# Recognition of LolB by a nanobody

Target, the outer-membrane lipoprotein LolB from Cellvibrionales: MKLRLILFIATFLAGCASYNPEKNSSPELWEPNSNRMNDLKDWRISAKLSIKSPYSGFSGRIDWTQKESSYQILISGPLGFGLARIEGNETSAHMEHKNESFVGSPDKLLSDAIGIPIPIDGWRWWLSGSPSPIGGPVEFADIVLDSHATSFSQDGWYLSFSDYSLTPIGYLPGKITGQSDQLSFKLIVSKWRNPNN

Starting nanobody, numbered sequentially rather than by an antibody scheme: QVQLVESGGGSVQAGGSLRLSCAASGSNFSINAMGWYRQAPGKQRELVAAIYPDGETNYADFVKGRFTISRDNAKNTVYLQMNSLKPEDTAVYYCKAVDADDDDDPEDPEYWGQGTQVTVSS

Backbone model:
């Protein structure tokens, strides 16, 4: 009886030792970085993309051009077959997939094309290390470095950013990951570009 | 390093069939995306068919159900069964492999075969 009780207590104490990072909860540090990231209106990313769910997965590449509120998203397999092309703005989107044309919201169009729900409205902002300005509250689990985010939570997603480097359009992440209850995704950035050059 | 060796090319009459093979050697074949490209004289190389590690496939529109790509992971080989061949299918056919490993490398290594000639006479 006495020995089993001591063992249970030690097990519970060991489980609590994983909390380490000093969280950055200061609004001053976060708000300047968040505002700076939200000003990026024009960008292009080329990246290796993986998405995993309990039921399925996707591996391929994404090429996303954003100009103001207008965008073009190209999804392809590893050998270069175009799987989907989505073009749109804030009010409408058009997709070509398997030689068929579709009109609808970008979230629904991409979800239909690859069979996995993707939060495109969040990604528009998250991929550059910025919270969505139209999303819910931002919560941090880890320390935010200097002038850029390393992790935050928004809208049920936990986002992580690393391998930041200076690109033609600013200091931007080279690796982006996200985790929700149902899904995880990873982008490994090949290139950030200025879409106007 | 992956090395690719194509075989099965040759000459055939229109309406005939050929089966191309691409044997891969080197690193872990089962994680590679594999495919066939073709290049006719004076034209750009174009993607014909692809097969992925999970068995999913893609075909160019000009295939129209005439070609079938398949893979045998035990033999490290991908096949292209070409039926109902037309003179416009005349080209050098190239095998390609992409190491689609889920790692932190932003680019996947690509490997090409030397090509095999397919000639379809009218």
């Amino acid at each position: 009886m006495k020995l089993r009780l001591i063992l249970f207590i030690a097990t519970f104490l060991a489980g609590c030792a994983s909390y380490n990072p000093e969280k950055n909860s200061s609004p001053e540090l976060w708000e300047p970085n968040s505002n700076r990231m939200n000003d990026l209106k024009d960008w292009r990313i080329s990246a290796k993309l993986s998405i995993k769910s309990p039921y399925s997965g996707f591996s391929g590449r994404i090429d996303w051009t954003q100009k103001e509120s207008s965008y073009q998203i190209l999804i392809s397999g590893p050998l270069g077959f175009g799987l989907a092309r989505i073009e749109g703005n804030e009010t409408s989107a058009h997709m070509e997939h398997k030689n068929e044309s579709f009109v609808g919201s970008p979230d629904k169009l991409l979800s239909d094309a690859i069979g996995i729900p993707i939060p495109i409205d969040g990604w528009r902002w998250w991929l550059s290390g910025s919270p969505s300005p139209i999303g819910g509250p931002v919560e941090f689990a880890d320390i935010v470095l200097d002038s850029h985010a390393t992790s935050f939570s928004q809208d049920g997603w936990y986002l992580s950013f690393s391998d930041y480097s200076l690109t033609p359009i600013g200091y931007l992440p080279g690796k982006i990951t996200g985790q929700s209850d149902q899904l995880s995704f990873k982008l490994i950035v090949s290139k950030w570009r200025n879409p106007n050059n | 390093q992956v090395q690719l060796v194509e075989s099965g090319g040759g000459s055939v009459q229109a309406g005939g069939s050929l089966r191309l093979s691409c044997a891969a050697s080197g690193s872990n074949f089962s994680i590679n995306a594999m495919g066939w490209y073709r290049q006719a004289p004076g034209k750009q190389r174009e993607l014909v068919a692809a097969i992925y590690p999970d068995g999913e496939t893609n075909y160019a529109d000009f295939v129209k159900g005439r070609f079938t790509i398949s893979r045998d992971n035990a033999k490290n080989t991908v096949y292209l069964q070409m039926n109902s061949l037309k003179p416009e299918d005349t080209a050098v056919y190239y095998c390609k492999a992409v190491d689609a490993d889920d790692d932190d490398d932003p680019e996947d290594p690509e490997y090409w075969g030397q090509g095999t000639q397919v000639t379809v006479s009218s």

The site had two parts. A LolB loop presented Pro78, Leu79, Gly80 and Phe81 to the nanobody's CDRs and framework. Nearby strands presented Lys48, Lys52, Arg61, Lys175 and Lys186 to an acidic stretch of CDR3.

All structures and binding outcomes here were computational estimates, and none was measured. Each round modified the baseline, the best design up to that point.

## Around LolB's Pro78–Phe81 loop

Round 1 introduced A50L/E107T, and predicted binding was far weaker. In the baseline, CDR2 Ala50 lay against LolB Leu79 and Phe81, while CDR3 Glu107 formed a salt bridge with LolB Arg61 and a hydrogen bond with Ser190. The variant had no reliable pose. Leucine may have crowded the loop, and threonine could not supply the charge.

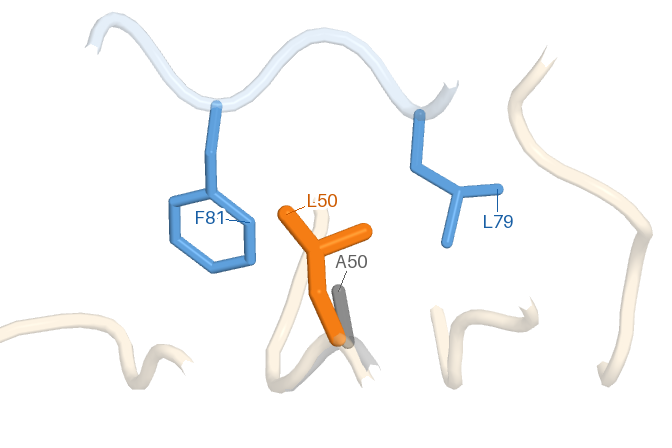
A50L beside LolB Leu79 and Phe81, with the variant overlaid on the earlier pose (old side chain gray, new orange, target blue). Here and below, any dashes link polar atoms that lie close in one sampled model; the text goes by what most predictions agree on, which may be fewer bonds.

A33I/A100L, in round 2, was far inferior by the score. CDR1 Ala33 had touched LolB Pro78 and Leu79, and CDR3 Ala100 had touched Pro78. No dependable complex emerged, perhaps because larger hydrocarbon side chains did not fit so close to the loop.

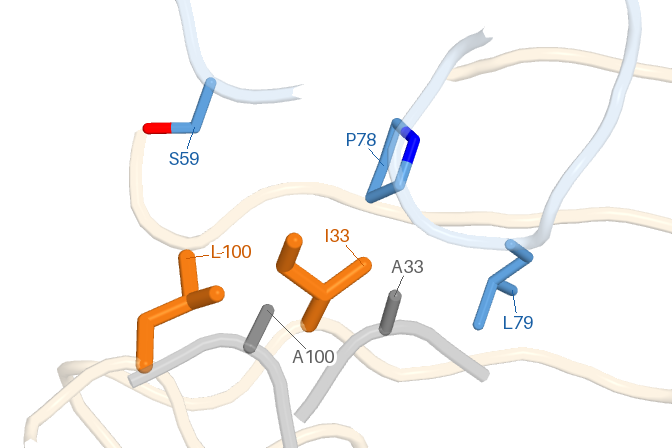
A33I/A100L with LolB Ser59, Pro78 and Leu79.

Round 3 tested N58L/D108Q, which was expected to reduce affinity greatly. CDR2 Asn58 had rested on LolB Phe81, and CDR3 Asp108 had paired with LolB Lys48. The replacements removed a polar group and a charge, respectively, but the pose was too uncertain to show which mattered.

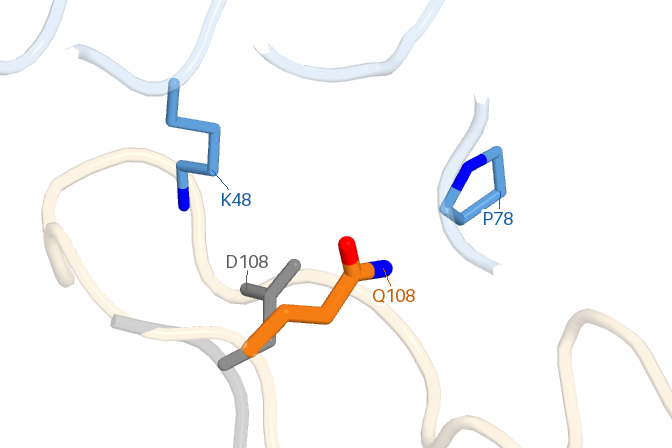
D108Q near LolB Lys48 and Pro78.

With I31R/A33I in round 4, predicted binding was again much weaker, and the nanobody could not be placed with confidence. CDR1 Ile31 had made no consistent contact with LolB. The recurrence of A33I suggested crowding at LolB Pro78 and Leu79, although the added arginine could also have contributed.

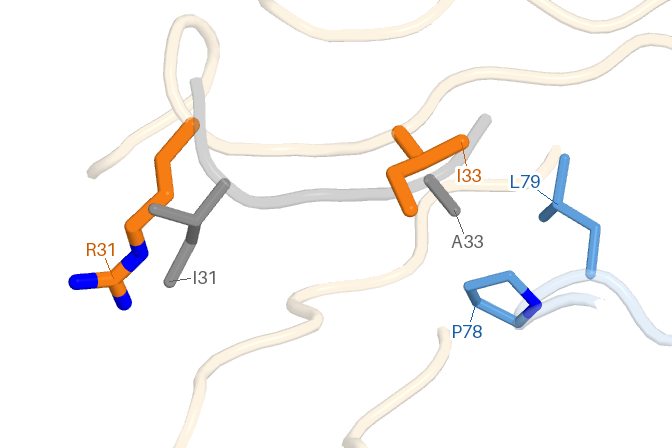
I31R/A33I near LolB Pro78 and Leu79.

The round 5 pair, Y52V/D108E, was inferior by the score. CDR2 Tyr52 had covered LolB Pro78, whereas the smaller valine met Phe81. Glu108 lay against LolB Lys48 and hydrogen-bonded to Ser59, but lacked the aspartate's salt bridge. Framework Tyr37 lost its hydrogen bond to the backbone of LolB Leu79, and Asn58 gained one there. These exchanges apparently did not make up for the original fit.

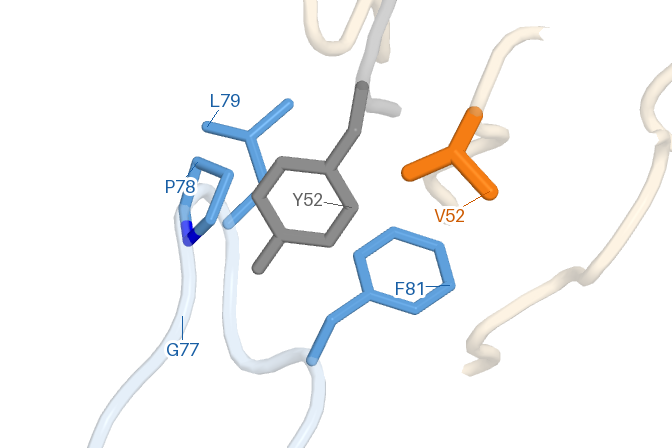
Y52V with LolB Gly77, Pro78, Leu79 and Phe81.

Round 6 brought G35K/D108N and a large fall in expected affinity, with no credible pose. CDR1 Gly35 had only grazed LolB Leu79, and a long, charged lysine was plausibly a poor match for that nonpolar spot. Asparagine also removed the charge that had paired position 108 with LolB Lys48.

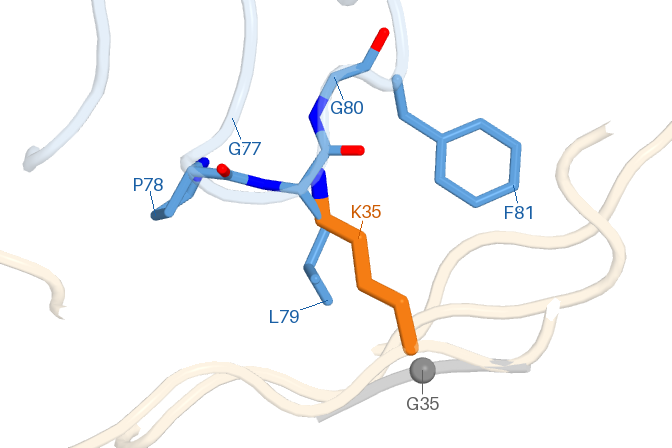
G35K beside LolB Gly77 through Phe81, with the variant overlaid on the earlier pose.

## CDR3 and the basic strands

For V98Y/P106L in round 7, predicted binding was far weaker. Nanobody Val98 had nestled against LolB Pro78 and Leu79. Pro106 had rested on LolB Ile188 and Ser190, with its backbone hydrogen-bonded to Arg61 and Ser190. The variant's placement was unresolved, so tyrosine's bulk and the loss of proline's rigidity were both possible causes.

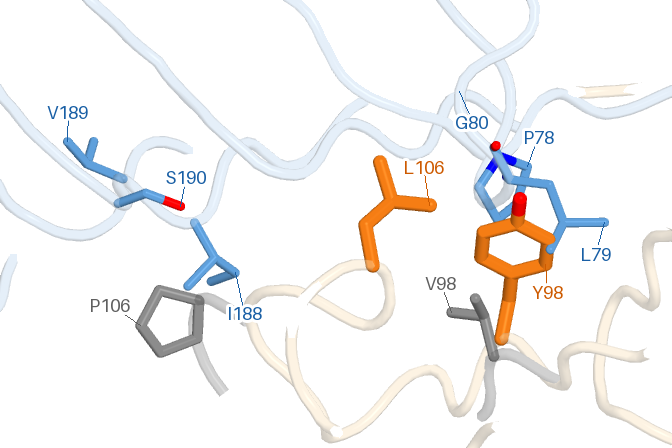
V98Y/P106L with LolB Pro78, Leu79, Ile188 and Ser190, the variant overlaid on the earlier pose.

K96D/D101G, in round 8, left predicted binding about the same and was not retained. Lys96 had lain against LolB Leu79, which the shorter aspartate scarcely reached. Position 101 stayed peripheral, brushing LolB Ser59 instead of Lys48. The pose shifted, and nanobody Asp102 lost its salt bridges to LolB Lys52 and Lys186. New backbone hydrogen bonds from Asp103 and Asp104 to LolB Lys52, and from Asp104 to Ser50, may have compensated.

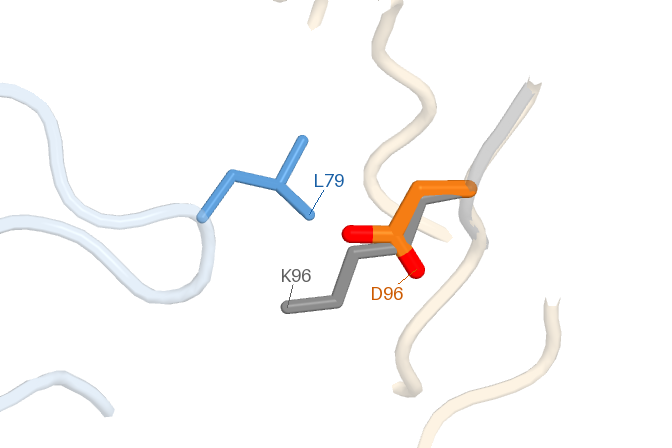
K96D near LolB Leu79, with the old binder overlaid on the new pose.

Round 9 combined A33I/P106A, which was far inferior by the score and gave no trustworthy pose. Alanine lacked the ring that Pro106 had set against LolB Ile188 and Ser190. Because A33I had already accompanied large losses, this round said little about the proline alone.

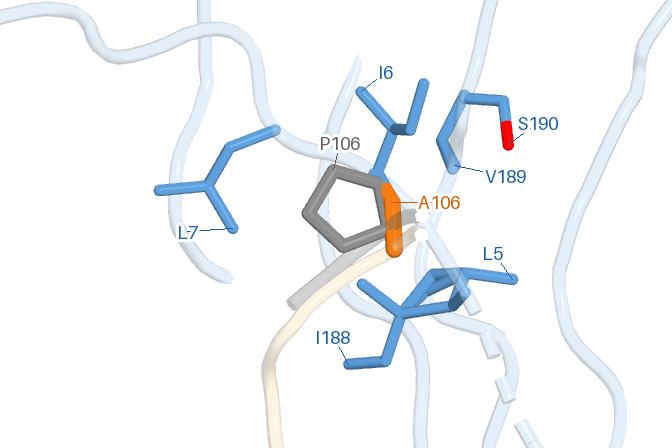
P106A with LolB residues including Ile188, Val189 and Ser190.

In round 10, D102N/D103Y was comparable by the score, and the starting design remained the baseline. Asp102 had paired with LolB Lys52 and Lys186, but asparagine found no steady partner. Position 103 left LolB Lys48, its tyrosine lying along Gly57, Phe58 and Ser59 and hydrogen-bonding to the Gly57 backbone. In the shifted pose, nanobody Asp105 paired with LolB Lys186, while Asp104 left Lys175. The new contacts appeared roughly to balance those lost.

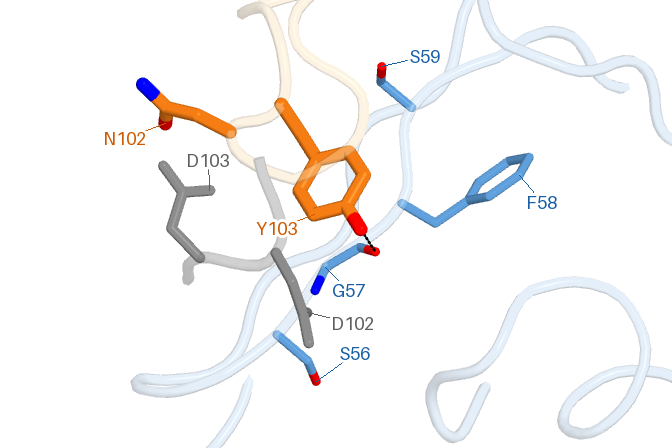
D102N/D103Y with LolB Ser56 through Ser59, the old binder overlaid on the new pose.

## The surface around LolB Lys48 and Ser59

Round 11 introduced D105S/D108F, and predicted binding was stronger. Ser105 kept the backbone hydrogen bond to LolB Lys48, an interaction that needed no acidic side chain. Phe108 gave up the salt bridge to that lysine and instead spread over LolB Lys48, Ser59, Gly60 and Pro78. Its ring, spanning strands and loop, offered a plausible explanation, although serine's share was unknown. This variant became the baseline.

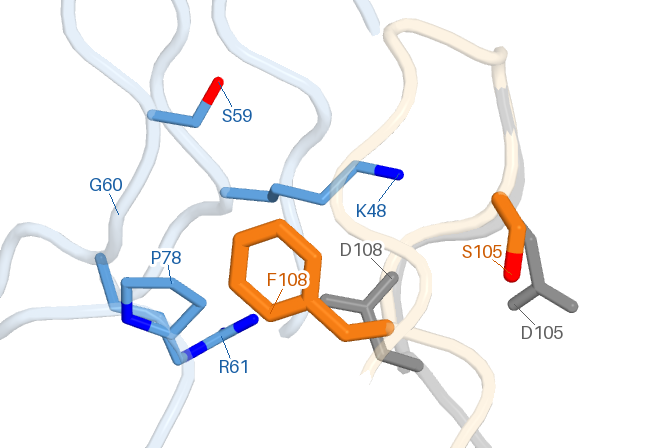
D105S/D108F with LolB Lys48, Ser59, Gly60, Arg61 and Pro78.

Y59S/D101W, in round 12, was expected to reduce affinity. CDR2 position 59 only skimmed LolB Phe81, before and after. Unlike the peripheral Asp101, tryptophan lay against LolB Ser50, Lys52, Gly57 and Phe58. However, nanobody Asp102 lost its salt bridges to LolB Lys52 and Lys186, and Pro106 lost its backbone hydrogen bond to Ser190. The added packing seemed not to repay that disturbance.

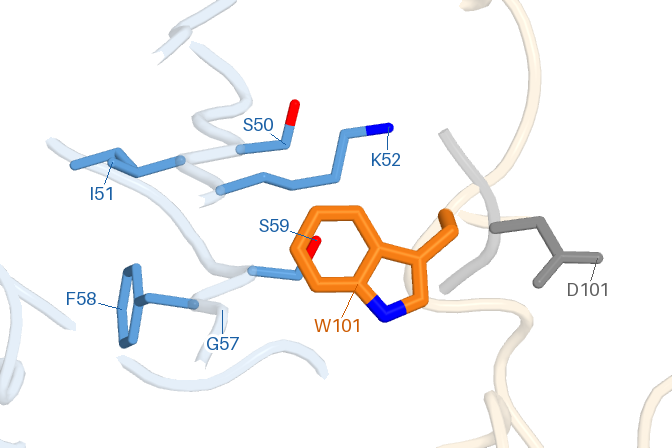
D101W with LolB Ser50, Lys52, Gly57 and Phe58.

Predicted binding was weaker with S105T/F108D in round 13. Thr105 preserved the backbone hydrogen bond to LolB Lys48. Asp108 restored the salt bridge to that lysine but surrendered the ring's broad contact. Nanobody Leu47 also left LolB Gly80, and Asp102 separated from Lys52. The result supported the value of Phe108 without isolating it.

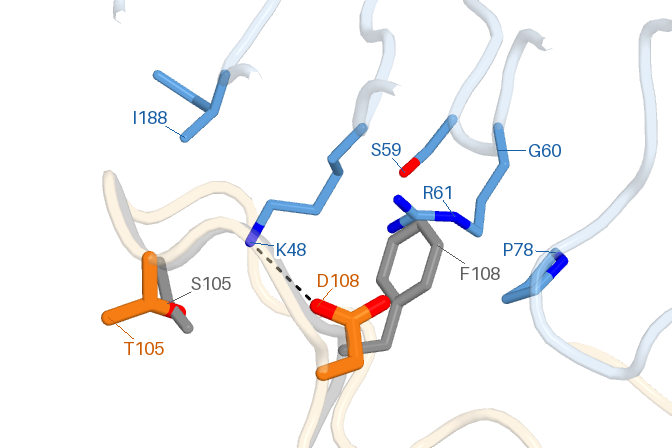
S105T/F108D with LolB Lys48, Ser59, Gly60, Arg61 and Pro78.

## Contacts at LolB Phe81, Pro78 and Arg61

N58D/A100T, in round 14, was superior by the score and became the baseline. Asp58 lay against LolB Phe81 as asparagine had, and Thr100 touched LolB Pro78 as alanine had. These unchanged contacts did not explain the gain. Both replacements were modest in size, and the added negative charge may have suited the basic site.

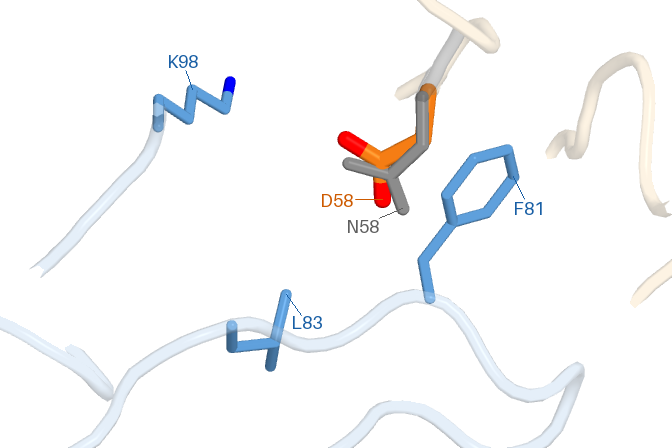
N58D with LolB Phe81, Leu83 and Lys98.

Round 15 tested D58F/E107F, which was expected to reduce affinity. Nanobody Phe58 reached LolB Leu83 as well as Phe81, and nanobody Asp61 gained a hydrogen bond to LolB Asn99. Phe107 still lay against LolB Arg61 and Ser190, but without glutamate's salt bridge or hydrogen bond. Pro106 also lost its backbone bond to Ser190. The polar losses probably outweighed the extra packing, and the baseline stood.

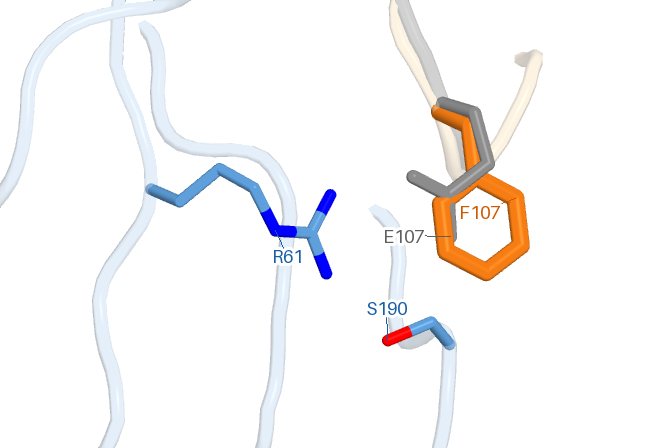
E107F with LolB Arg61 and Ser190.

## What LolB asks of a binder

The best design, from round 14, carried N58D/A100T/D105S/D108F. It was far superior to the start by the score, and its interface was modelled with moderate confidence.

Final nanobody: QVQLVESGGGSVQAGGSLRLSCAASGSNFSINAMGWYRQAPGKQRELVAAIYPDGETDYADFVKGRFTISRDNAKNTVYLQMNSLKPEDTAVYYCKAVDTDDDDSPEFPEYWGQGTQVTVSS

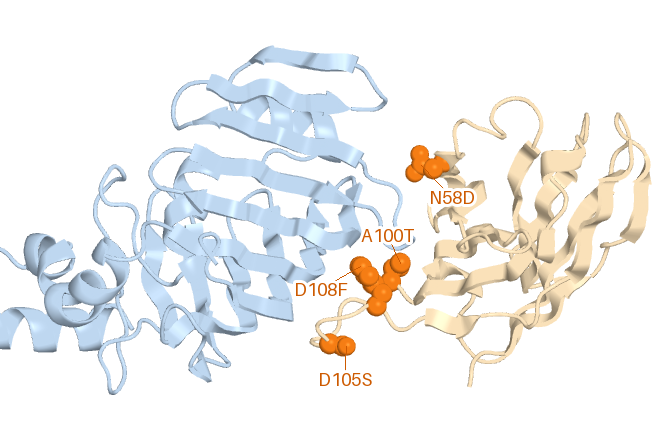
The final complex, with LolB pale blue, the nanobody pale orange and side chains differing from the start as orange spheres.

At LolB's Pro78–Phe81 loop, the predictions favored a close fit by compact nanobody residues: Ala33, Gly35, Ala50, Val98 and Thr100. Around them, Tyr52 covered LolB Pro78, Tyr37 hydrogen-bonded to the Leu79 backbone, and Leu47 and Asp58 met Phe81.

On the strands, the predictions favored an acidic CDR3, with Asp102, Asp103 and Asp104 facing LolB's lysines and Glu107 facing Arg61, although positions 102 and 103 tolerated a joint change. Pro106 supplied packing and backbone hydrogen bonds, and Ser105 needed no charge. Position 108 appeared best served by an aromatic ring between LolB Lys48 and Pro78.

The changes to avoid were bulkier residues at the compact positions, loss of Pro106 or Glu107, and added bulk that disturbed neighboring polar bonds. Since all replacements came in pairs, these preferences remained inferences about individual positions.